Where a Nanobody Grips a DUF2187 Domain Protein: Questions on Predicted Binding

The starting design is a nanobody of 125 residues that lays its second and third CDR loops across the strands of its target, a DUF2187 domain-containing protein from Vagococcus. Residues are numbered sequentially along each chain, so antibody numbering schemes do not apply.

Target sequence: MFRPTKKAVSEEGVAFTPETPVTFVHDGEVESGTVFKQLTNSAIIEIDETEDNDNLMFQSEGKLVVSYDDLHIKKD
Starting binder sequence: EVQLLESGGGLVQPGGSLRLSCAASGRTFGTSAMGWFRQAPGKGREFVATILWFGGHAYYGDSVKGRFTISRDNSKNTAYLQMNSLRAEDTAVYYCAAFDVLDGDPDDEEGYKYWGQGTQVTVSS

This is the structural model for those sequences.
Amino acid sequence: MFRPTKKAVSEEGVAFTPETPVTFVHDGEVESGTVFKQLTNSAIIEIDETEDNDNLMFQSEGKLVVSYDDLHIKKD
Amino acid sequence: EVQLLESGGGLVQPGGSLRLSCAASGRTFGTSAMGWFRQAPGKGREFVATILWFGGHAYYGDSVKGRFTISRDNSKNTAYLQMNSLRAEDTAVYYCAAFDVLDGDPDDEEGYKYWGQGTQVTVSS
Repeated sequence: MFRPTKKAVSEEGVAFTPETPVTFVHDGEVESGTVFKQLTNSAIIEIDETEDNDNLMFQSEGKLVVSYDDLHIKKD
Repeated sequence: EVQLLESGGGLVQPGGSLRLSCAASGRTFGTSAMGWFRQAPGKGREFVATILWFGGHAYYGDSVKGRFTISRDNSKNTAYLQMNSLRAEDTAVYYCAAFDVLDGDPDDEEGYKYWGQGTQVTVSS
């Protein structure tokens, strides 16, 4: 049981549990990644490295805070 | 590593306006969120505003909603805090901060690894 010390995840964020695969759009390109941690209105995303996203990976060090409004669950 | 350079503080009359700036140098995306916290004498540090690099979403403390506006120019890696309708209660040292994505919430100071030196804002008649 975790210690209750932080604001609750918003209704929009409930589905974005840790390890959930997600997508988001950066500069008109679809990027993908995995939820690292849920926050109140955003999540920390561990970004999947591709051959085409070196600049994003360098600038973010592989992780990015993304609002739930900008996230989509990756369906299989 | 990120270094933050703040400017724009000063003395202003009630009802007046000030604009704070915070320029980050070093790695640009080490600032996934940039924002301000403030500390008045004898009080704890209070969240003021933050803005995400990705998507430009902004969040505000309840005491400043409607009066303060945070914005960000990612090409300059600089955040701005426009403070309007200032009140005596806004008197504080304002600290620019940049979010560390390893832990924390963007409105919680525990998530911020990088801090500016602070700039004094004094609202006095």

In the modelled complex, binder Phe54 is the most buried contact, resting among target Phe24, Val25, His26, Leu64, Val66 and Asp70. Beside it, Trp53 covers His26 and Leu64, Leu52 meets Val65, His57 hydrogen-bonds to Asp70, and Tyr59 lies on Asn41. From CDR3, Phe99 and Val101 touch Val65, Asp105 hydrogen-bonds to Thr40, and Asp107 forms a salt bridge with Lys7. Arg27 in CDR1 forms another with Glu61. Everything here, structures and outcomes alike, is computed; no experiment has tested any of it. Each candidate is compared with the template, meaning the best design so far.

Characterise the effect on binding of two replacements made together: isoleucine in place of Leu52 (CDR2) and glycine in place of Val101 (CDR3).
Prediction: neutral; binding is about unaltered, and the template stays as it was. Ile52 keeps the contact with target Val65, while Gly101 gives up its own and only grazes Ile44. Phe99 adds contact with Leu39, and the backbone of Leu102 hydrogen-bonds to Lys37. These gains may offset the lost valine side chain, but the pair cannot be separated.

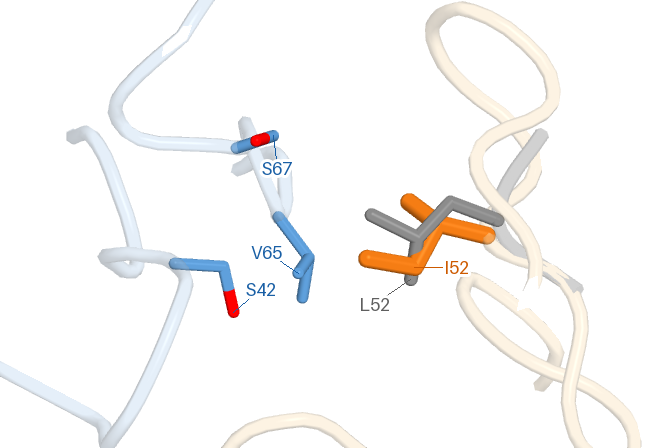
Close-up of isoleucine in place of Leu52, with the old side chain gray, the new one orange and target Ser42, Val65 and Ser67 blue. Only one of the repeated predictions is pictured each time, with dashes for its possible hydrogen bonds; the description keeps to bonds found in a majority of the models.

Sort this pair into stronger binder, weaker binder or no change: valine in place of Leu52 and glycine in place of Pro106 (CDR3).
Prediction: weaker binder, by a wide margin; neither replacement is kept. Leu52 had rested on target Val65, and Pro106 had lightly touched Leu39, Ser42 and Val65. The model places neither new residue reliably, so there are no new contacts to read. Both replacements remove nonpolar bulk, which may contribute, but the blame cannot be divided.

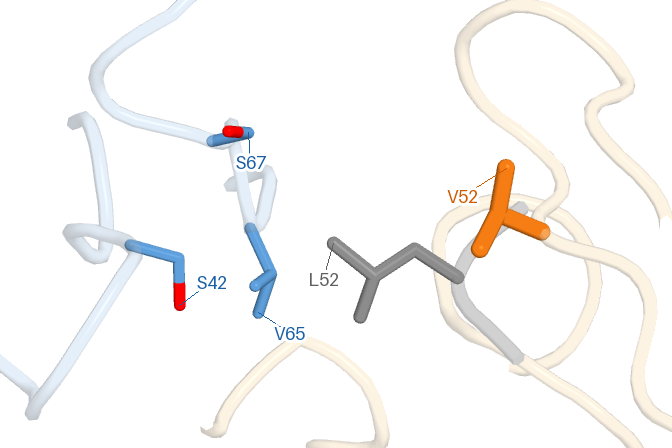
Close-up of valine in place of Leu52, with target Ser42, Val65 and Ser67 drawn.

In terms of binding, is the variant with glycine in place of Trp53 (CDR2) an improvement or a regression over the template?
Prediction: a regression, so Trp53 stays. The tryptophan had covered target His26 and Leu64; glycine makes no lasting contact with the target. The likely reason is the loss of a large aromatic surface, since glycine has no side chain to replace it.

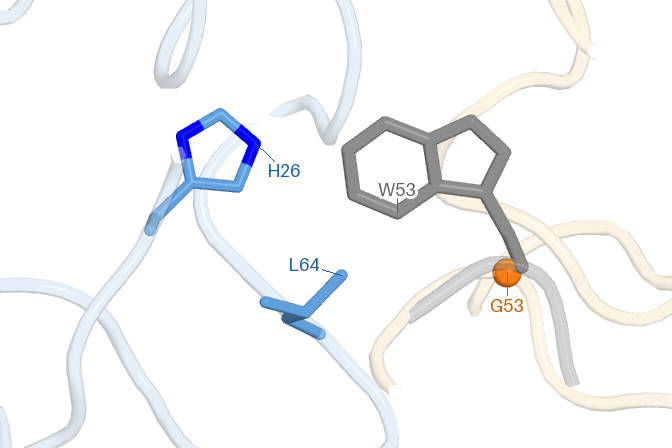
Close-up of glycine in place of Trp53, with target His26 and Leu64 drawn.

Suppose the template acquires arginine in place of Asp105 (CDR3). Which direction would binding move?
Prediction: downward, and steeply; Asp105 is retained. The aspartate had rested on target Leu39 and hydrogen-bonded to Thr40, both to its side chain and to its backbone. Arginine's position is too uncertain to interpret. A plausible reason is charge: the replacement swaps a negative side chain for a positive one in a region that holds target Lys6 and Lys7.

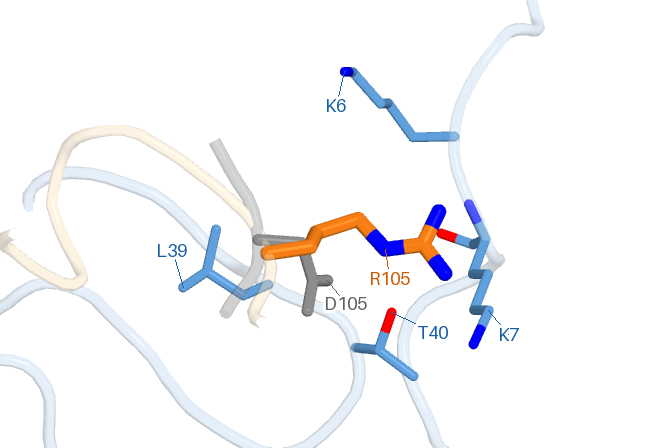
Close-up of arginine in place of Asp105, laid onto the earlier design's pose, with target Lys6, Lys7, Leu39 and Thr40 drawn.

Would tyrosine in place of Pro106 strengthen how the binder grips the target?
Prediction: no, binding stays roughly where it was, and the template keeps its proline. Pro106 only brushes target Leu39, Ser42 and Val65, whereas Tyr106 lies on Asn41 and hydrogen-bonds to it. Thr28, Phe99 and Val101 also pick up contacts, with Glu61, Leu39 and Ile44 respectively. The contacts do not explain why these additions bring no predicted gain.

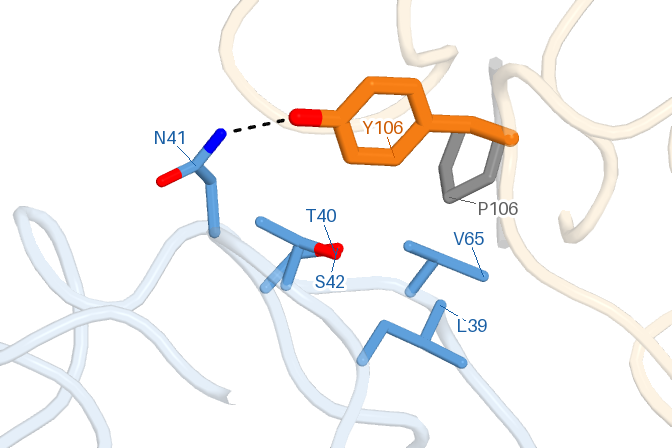
Close-up of tyrosine in place of Pro106, with target Leu39, Thr40, Asn41, Ser42 and Val65 drawn.

Does leucine in place of Trp53 do anything to binding at all?
Prediction: yes, it weakens it, and the template is unchanged. The tryptophan's contacts with target His26 and Leu64 are again what is at stake, and the leucine cannot be placed with confidence. Leucine is nonpolar but smaller and not aromatic. Together with the glycine result, this suggests that greasiness alone does not replace tryptophan here.

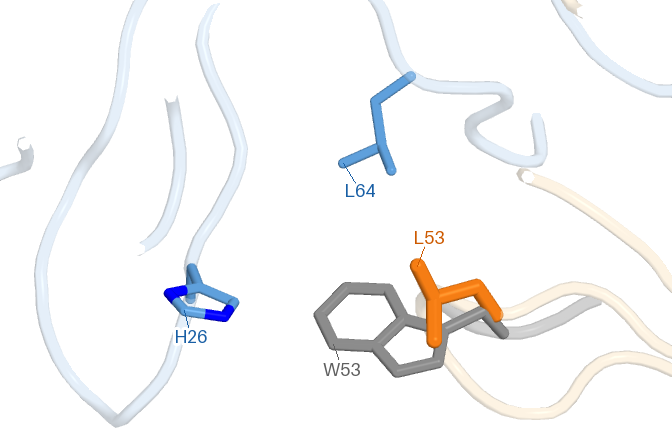
Close-up of leucine in place of Trp53, with target His26 and Leu64 drawn.

Characterise the effect of threonine in place of Phe29 (CDR1) combined with leucine in place of Tyr59 (CDR2).
Prediction: unfavourable; binding suffers, and both original residues remain. Phe29 has no steady contact with the target in the template, while Tyr59 lies on Asn41. Neither new side chain has a dependable position. Losing the tyrosine's contact could matter, but this candidate alone cannot say which replacement does the harm.

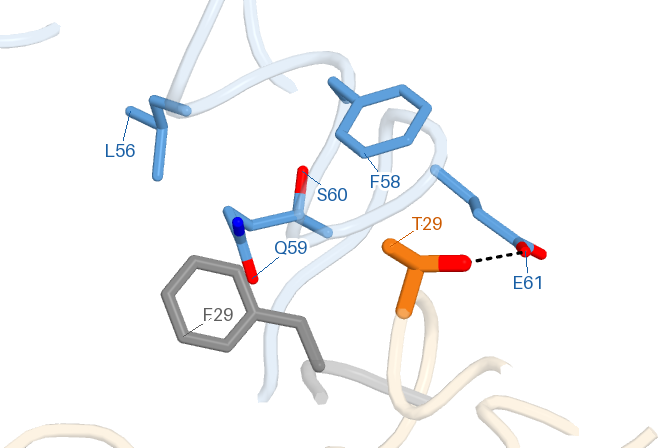
Close-up of threonine in place of Phe29, with target Leu56, Phe58, Gln59, Ser60 and Glu61 drawn.

Stronger binder, weaker binder or no change: where does asparagine in place of Asp107 (CDR3) belong?
Prediction: no change; the aspartate stays in the template. Asp107 had formed a salt bridge with target Lys7. Asn107, having no charge, loses it and just grazes Thr40 and Asn41. Leu102 gains contact with Ile44, while Phe54 loses Val25. The salt bridge therefore seems to contribute little that this design cannot do without.

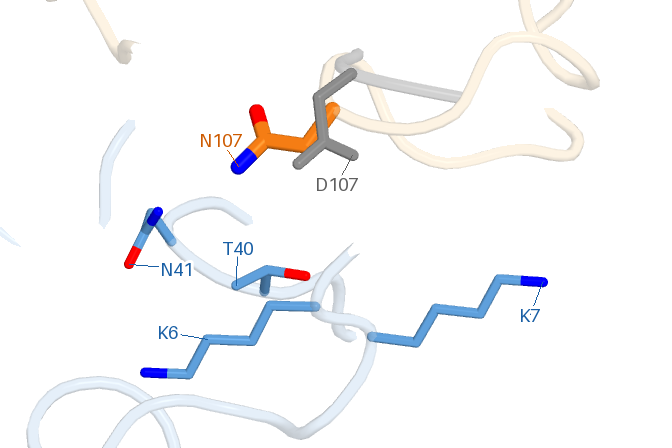
Close-up of asparagine in place of Asp107, with target Lys6, Lys7, Thr40 and Asn41 drawn.

Is the variant with arginine in place of His57 (CDR2) an improvement or a regression over the template?
Prediction: neither; it performs on par, and His57 is kept. The histidine had touched target Ser67, Asp69 and Asp70, with a hydrogen bond to Asp70. Arg57 keeps Ser67 and forms a salt bridge with Asp70. Opposite charges suit each other, but Phe54 loses its own contact with Asp70, which may cancel the benefit.

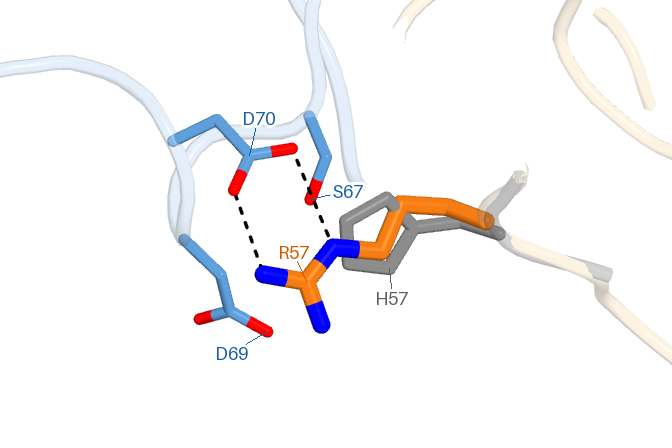
Close-up of arginine in place of His57, with target Ser67, Asp69 and Asp70 drawn.

If the template took on arginine in place of Gly55 (CDR2) and asparagine in place of Asp108 (CDR3), which way would binding go?
Prediction: probably nowhere; it stays flat, and neither replacement is carried forward. Gly55 had only skimmed target Asp70. Arg55 rests on Asp70 and hydrogen-bonds to the backbone of Val25. Asp108 had no steady contact, and Asn108 merely brushes Pro4. Arginine's charge suits Asp70, yet the pair shows no net gain, and the separate effects remain unknown.

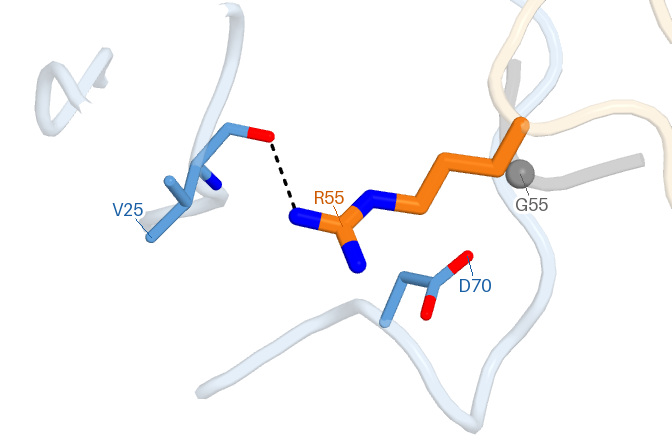
Close-up of arginine in place of Gly55, with target Val25 and Asp70 drawn.

Would threonine in place of Phe29, this time on its own, help the binder hold the target?
Prediction: no, it weakens the grip, and the phenylalanine stays. This replacement is therefore enough to cause a loss without any change at Tyr59. Phe29 makes no steady target contact in this template, and Thr29 has no reliable position, so the contacts do not explain the result. Threonine is smaller and more polar, which may disturb the binder's own loop.

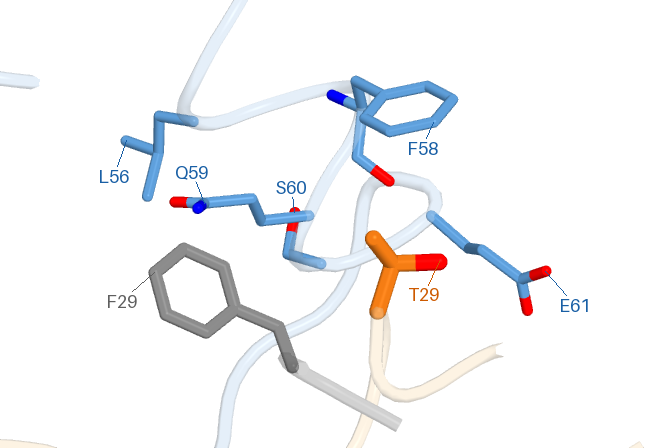
Close-up of threonine in place of Phe29, laid onto the earlier design's pose, with target Leu56, Phe58, Gln59, Ser60 and Glu61 drawn.

Do tyrosine in place of Asp103 and glutamate in place of Asp108, both in CDR3, do anything to binding when made together?
Prediction: yes, they strengthen it, and the pair becomes part of the new template. Neither aspartate had a steady target contact. Tyr103 now lightly touches Lys37, and Glu108 skims Thr5 and Lys7. Glutamate keeps the negative charge on a longer side chain, which may suit Lys7, but such faint contacts explain little and the credit cannot be assigned.

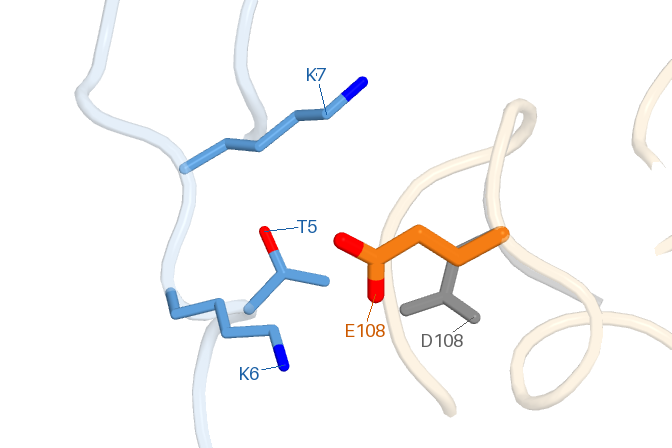
Close-up of glutamate in place of Asp108, with target Thr5, Lys6 and Lys7 drawn.

Characterise the effect on this new template of proline in place of Tyr59 together with arginine in place of Asp105.
Prediction: strongly unfavourable; binding suffers badly, and both replacements are dropped. Tyr59 had lain on target Asn41, and Asp105 had hydrogen-bonded to the side chain and backbone of Thr40. Neither new residue is placed with any certainty. Arginine at 105 was just as damaging alone on the earlier template, so it may account for much of the loss; proline's share is unknown.

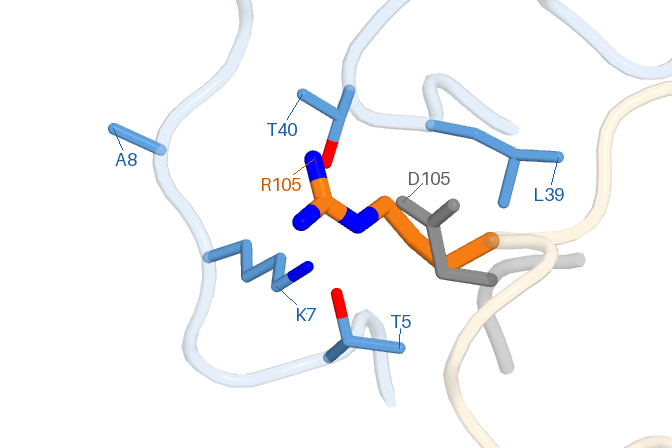
Close-up of arginine in place of Asp105, laid onto the earlier design's pose, with target Thr5, Lys7, Ala8, Leu39 and Thr40 drawn.

Sort tyrosine in place of Leu52 into one of three bins: stronger binder, weaker binder or no change.
Prediction: weaker binder; Leu52 remains. Tyr52 keeps the leucine's contacts with target Val65 and Ser67 and adds contact and a hydrogen bond with Ser42. Meanwhile Asp107 trades its salt bridge with Lys7 for a hydrogen bond to Asn41. Tyrosine's extra bulk may disturb the surrounding fit, though the local contacts alone would not foretell a loss.

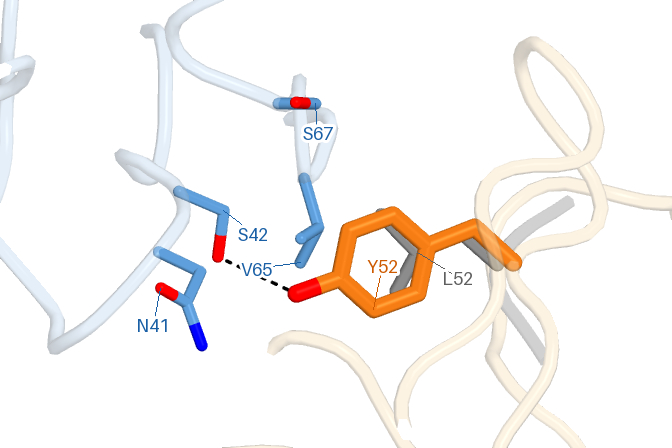
Close-up of tyrosine in place of Leu52, with target Asn41, Ser42, Val65 and Ser67 drawn.

On the current template, is arginine in place of His57 an improvement or a regression?
Prediction: a regression, although the same replacement was neutral on the earlier template; His57 stays. Arg57 again touches target Ser67 and forms a salt bridge with Asp70, giving up the contact with Asp69. This time Arg27 of the binder also loses its salt bridge with Glu61. That lost charge pairing may explain the difference, but only tentatively.

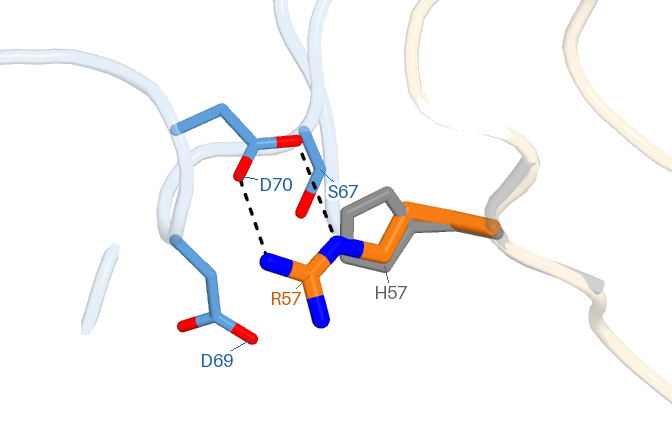
Close-up of arginine in place of His57, with target Ser67, Asp69 and Asp70 drawn.

In a hypothetical where the template acquires leucine in place of Pro106, which direction would binding move?
Prediction: upward, most likely, and Leu106 joins the template. Like the proline, it rests on target Leu39, and Phe99 now reaches Leu39 too, while His57 loses Asp69. A plausible reason is that leucine sets a nonpolar side chain against a nonpolar neighbour, whereas the earlier, neutral tyrosine settled on polar Asn41.

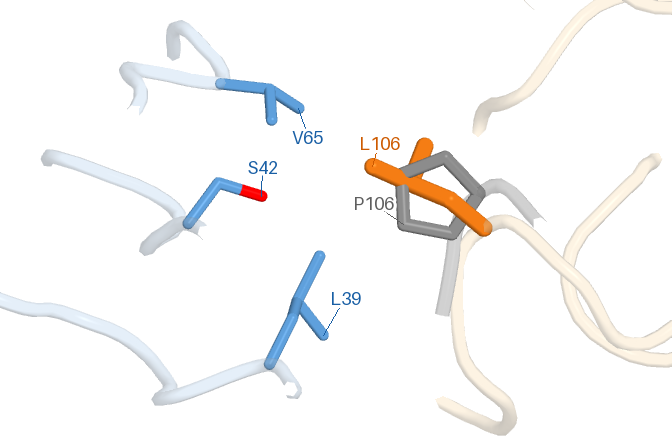
Close-up of leucine in place of Pro106, with target Leu39, Ser42 and Val65 drawn.

Would aspartate in place of Tyr103, which restores the starting residue, strengthen the binder's hold on the target?
Prediction: yes, it strengthens binding, and Asp103 enters the template. Both side chains only skim target Lys37, though aspartate's negative charge may suit that lysine better. The larger shift lies elsewhere: Phe29 gains contact with Ile44, Lys63 and Leu64, while Leu102 loses Phe36. The contacts do not show how position 103 would bring this about.

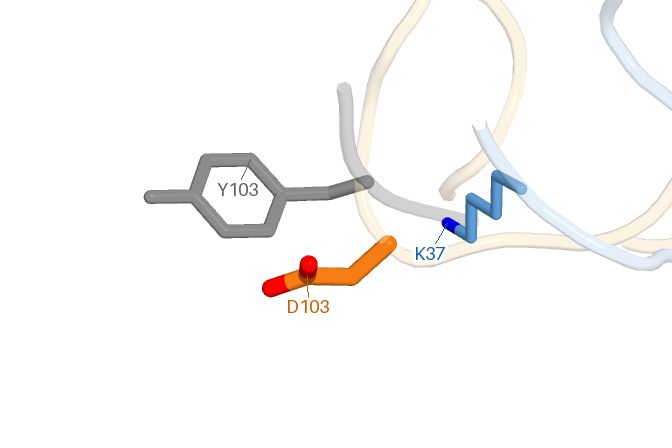
Close-up of aspartate in place of Tyr103, with target Lys37 drawn.

This last template is the best design overall, predicted to bind far better than the starting one. It differs from the start at only two positions, Leu106 and Glu108.

Final binder sequence: EVQLLESGGGLVQPGGSLRLSCAASGRTFGTSAMGWFRQAPGKGREFVATILWFGGHAYYGDSVKGRFTISRDNSKNTAYLQMNSLRAEDTAVYYCAAFDVLDGDLDEEEGYKYWGQGTQVTVSS

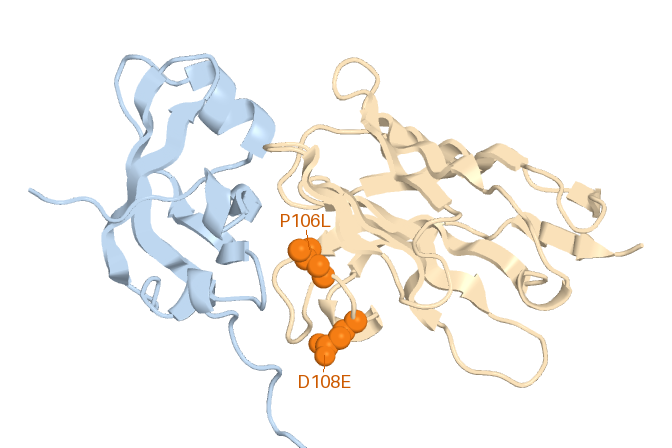
The whole final complex, with the target pale blue, the binder pale orange and the side chains that differ from the start shown as orange spheres.

What does this target want from a binder? The predictions favor a nonpolar, largely aromatic centre over its strands. Phe54 sits at the heart of the final model, among Phe24, Val25, His26, Leu64, Val66 and Asp70, though no candidate replaces it. Position 53 favors tryptophan, now on Leu56 and Leu64; glycine and leucine both weaken predicted binding. Position 29 favors phenylalanine over threonine, and in the final model it touches Ile44, Lys63, Leu64 and Val65. Position 52 suits leucine against Val65 and Ser67: tyrosine is unfavourable, isoleucine is tolerated alongside glycine at 101, and valine is tested only in a poor pair.

At the CDR3 edge, Asp105 is the polar residue to keep, hydrogen-bonding to Thr40; arginine there goes with large predicted losses both alone and in a pair. Position 106 favors leucine against Leu39, with tyrosine neutral and glycine unresolved. Aspartate is favored over tyrosine at 103 in the final context. Glutamate at 108 belongs to the best design, but its own effect was never isolated.

Charge pairing alone is a weak guide. Losing the Asp107 bridge to Lys7 costs nothing noticeable in one template, and a new bridge from Arg57 to Asp70 is neutral at first and unfavourable later, so histidine is the safer choice at 57. Tyr59 touches Asn41 and hydrogen-bonds to Ser42 in the final model, but its replacements were tried only in pairs, so its importance stays open. The predictions therefore favor protecting the aromatic centre and Asp105, adding nonpolar contact near Leu39, and retesting any replacement when its surroundings change.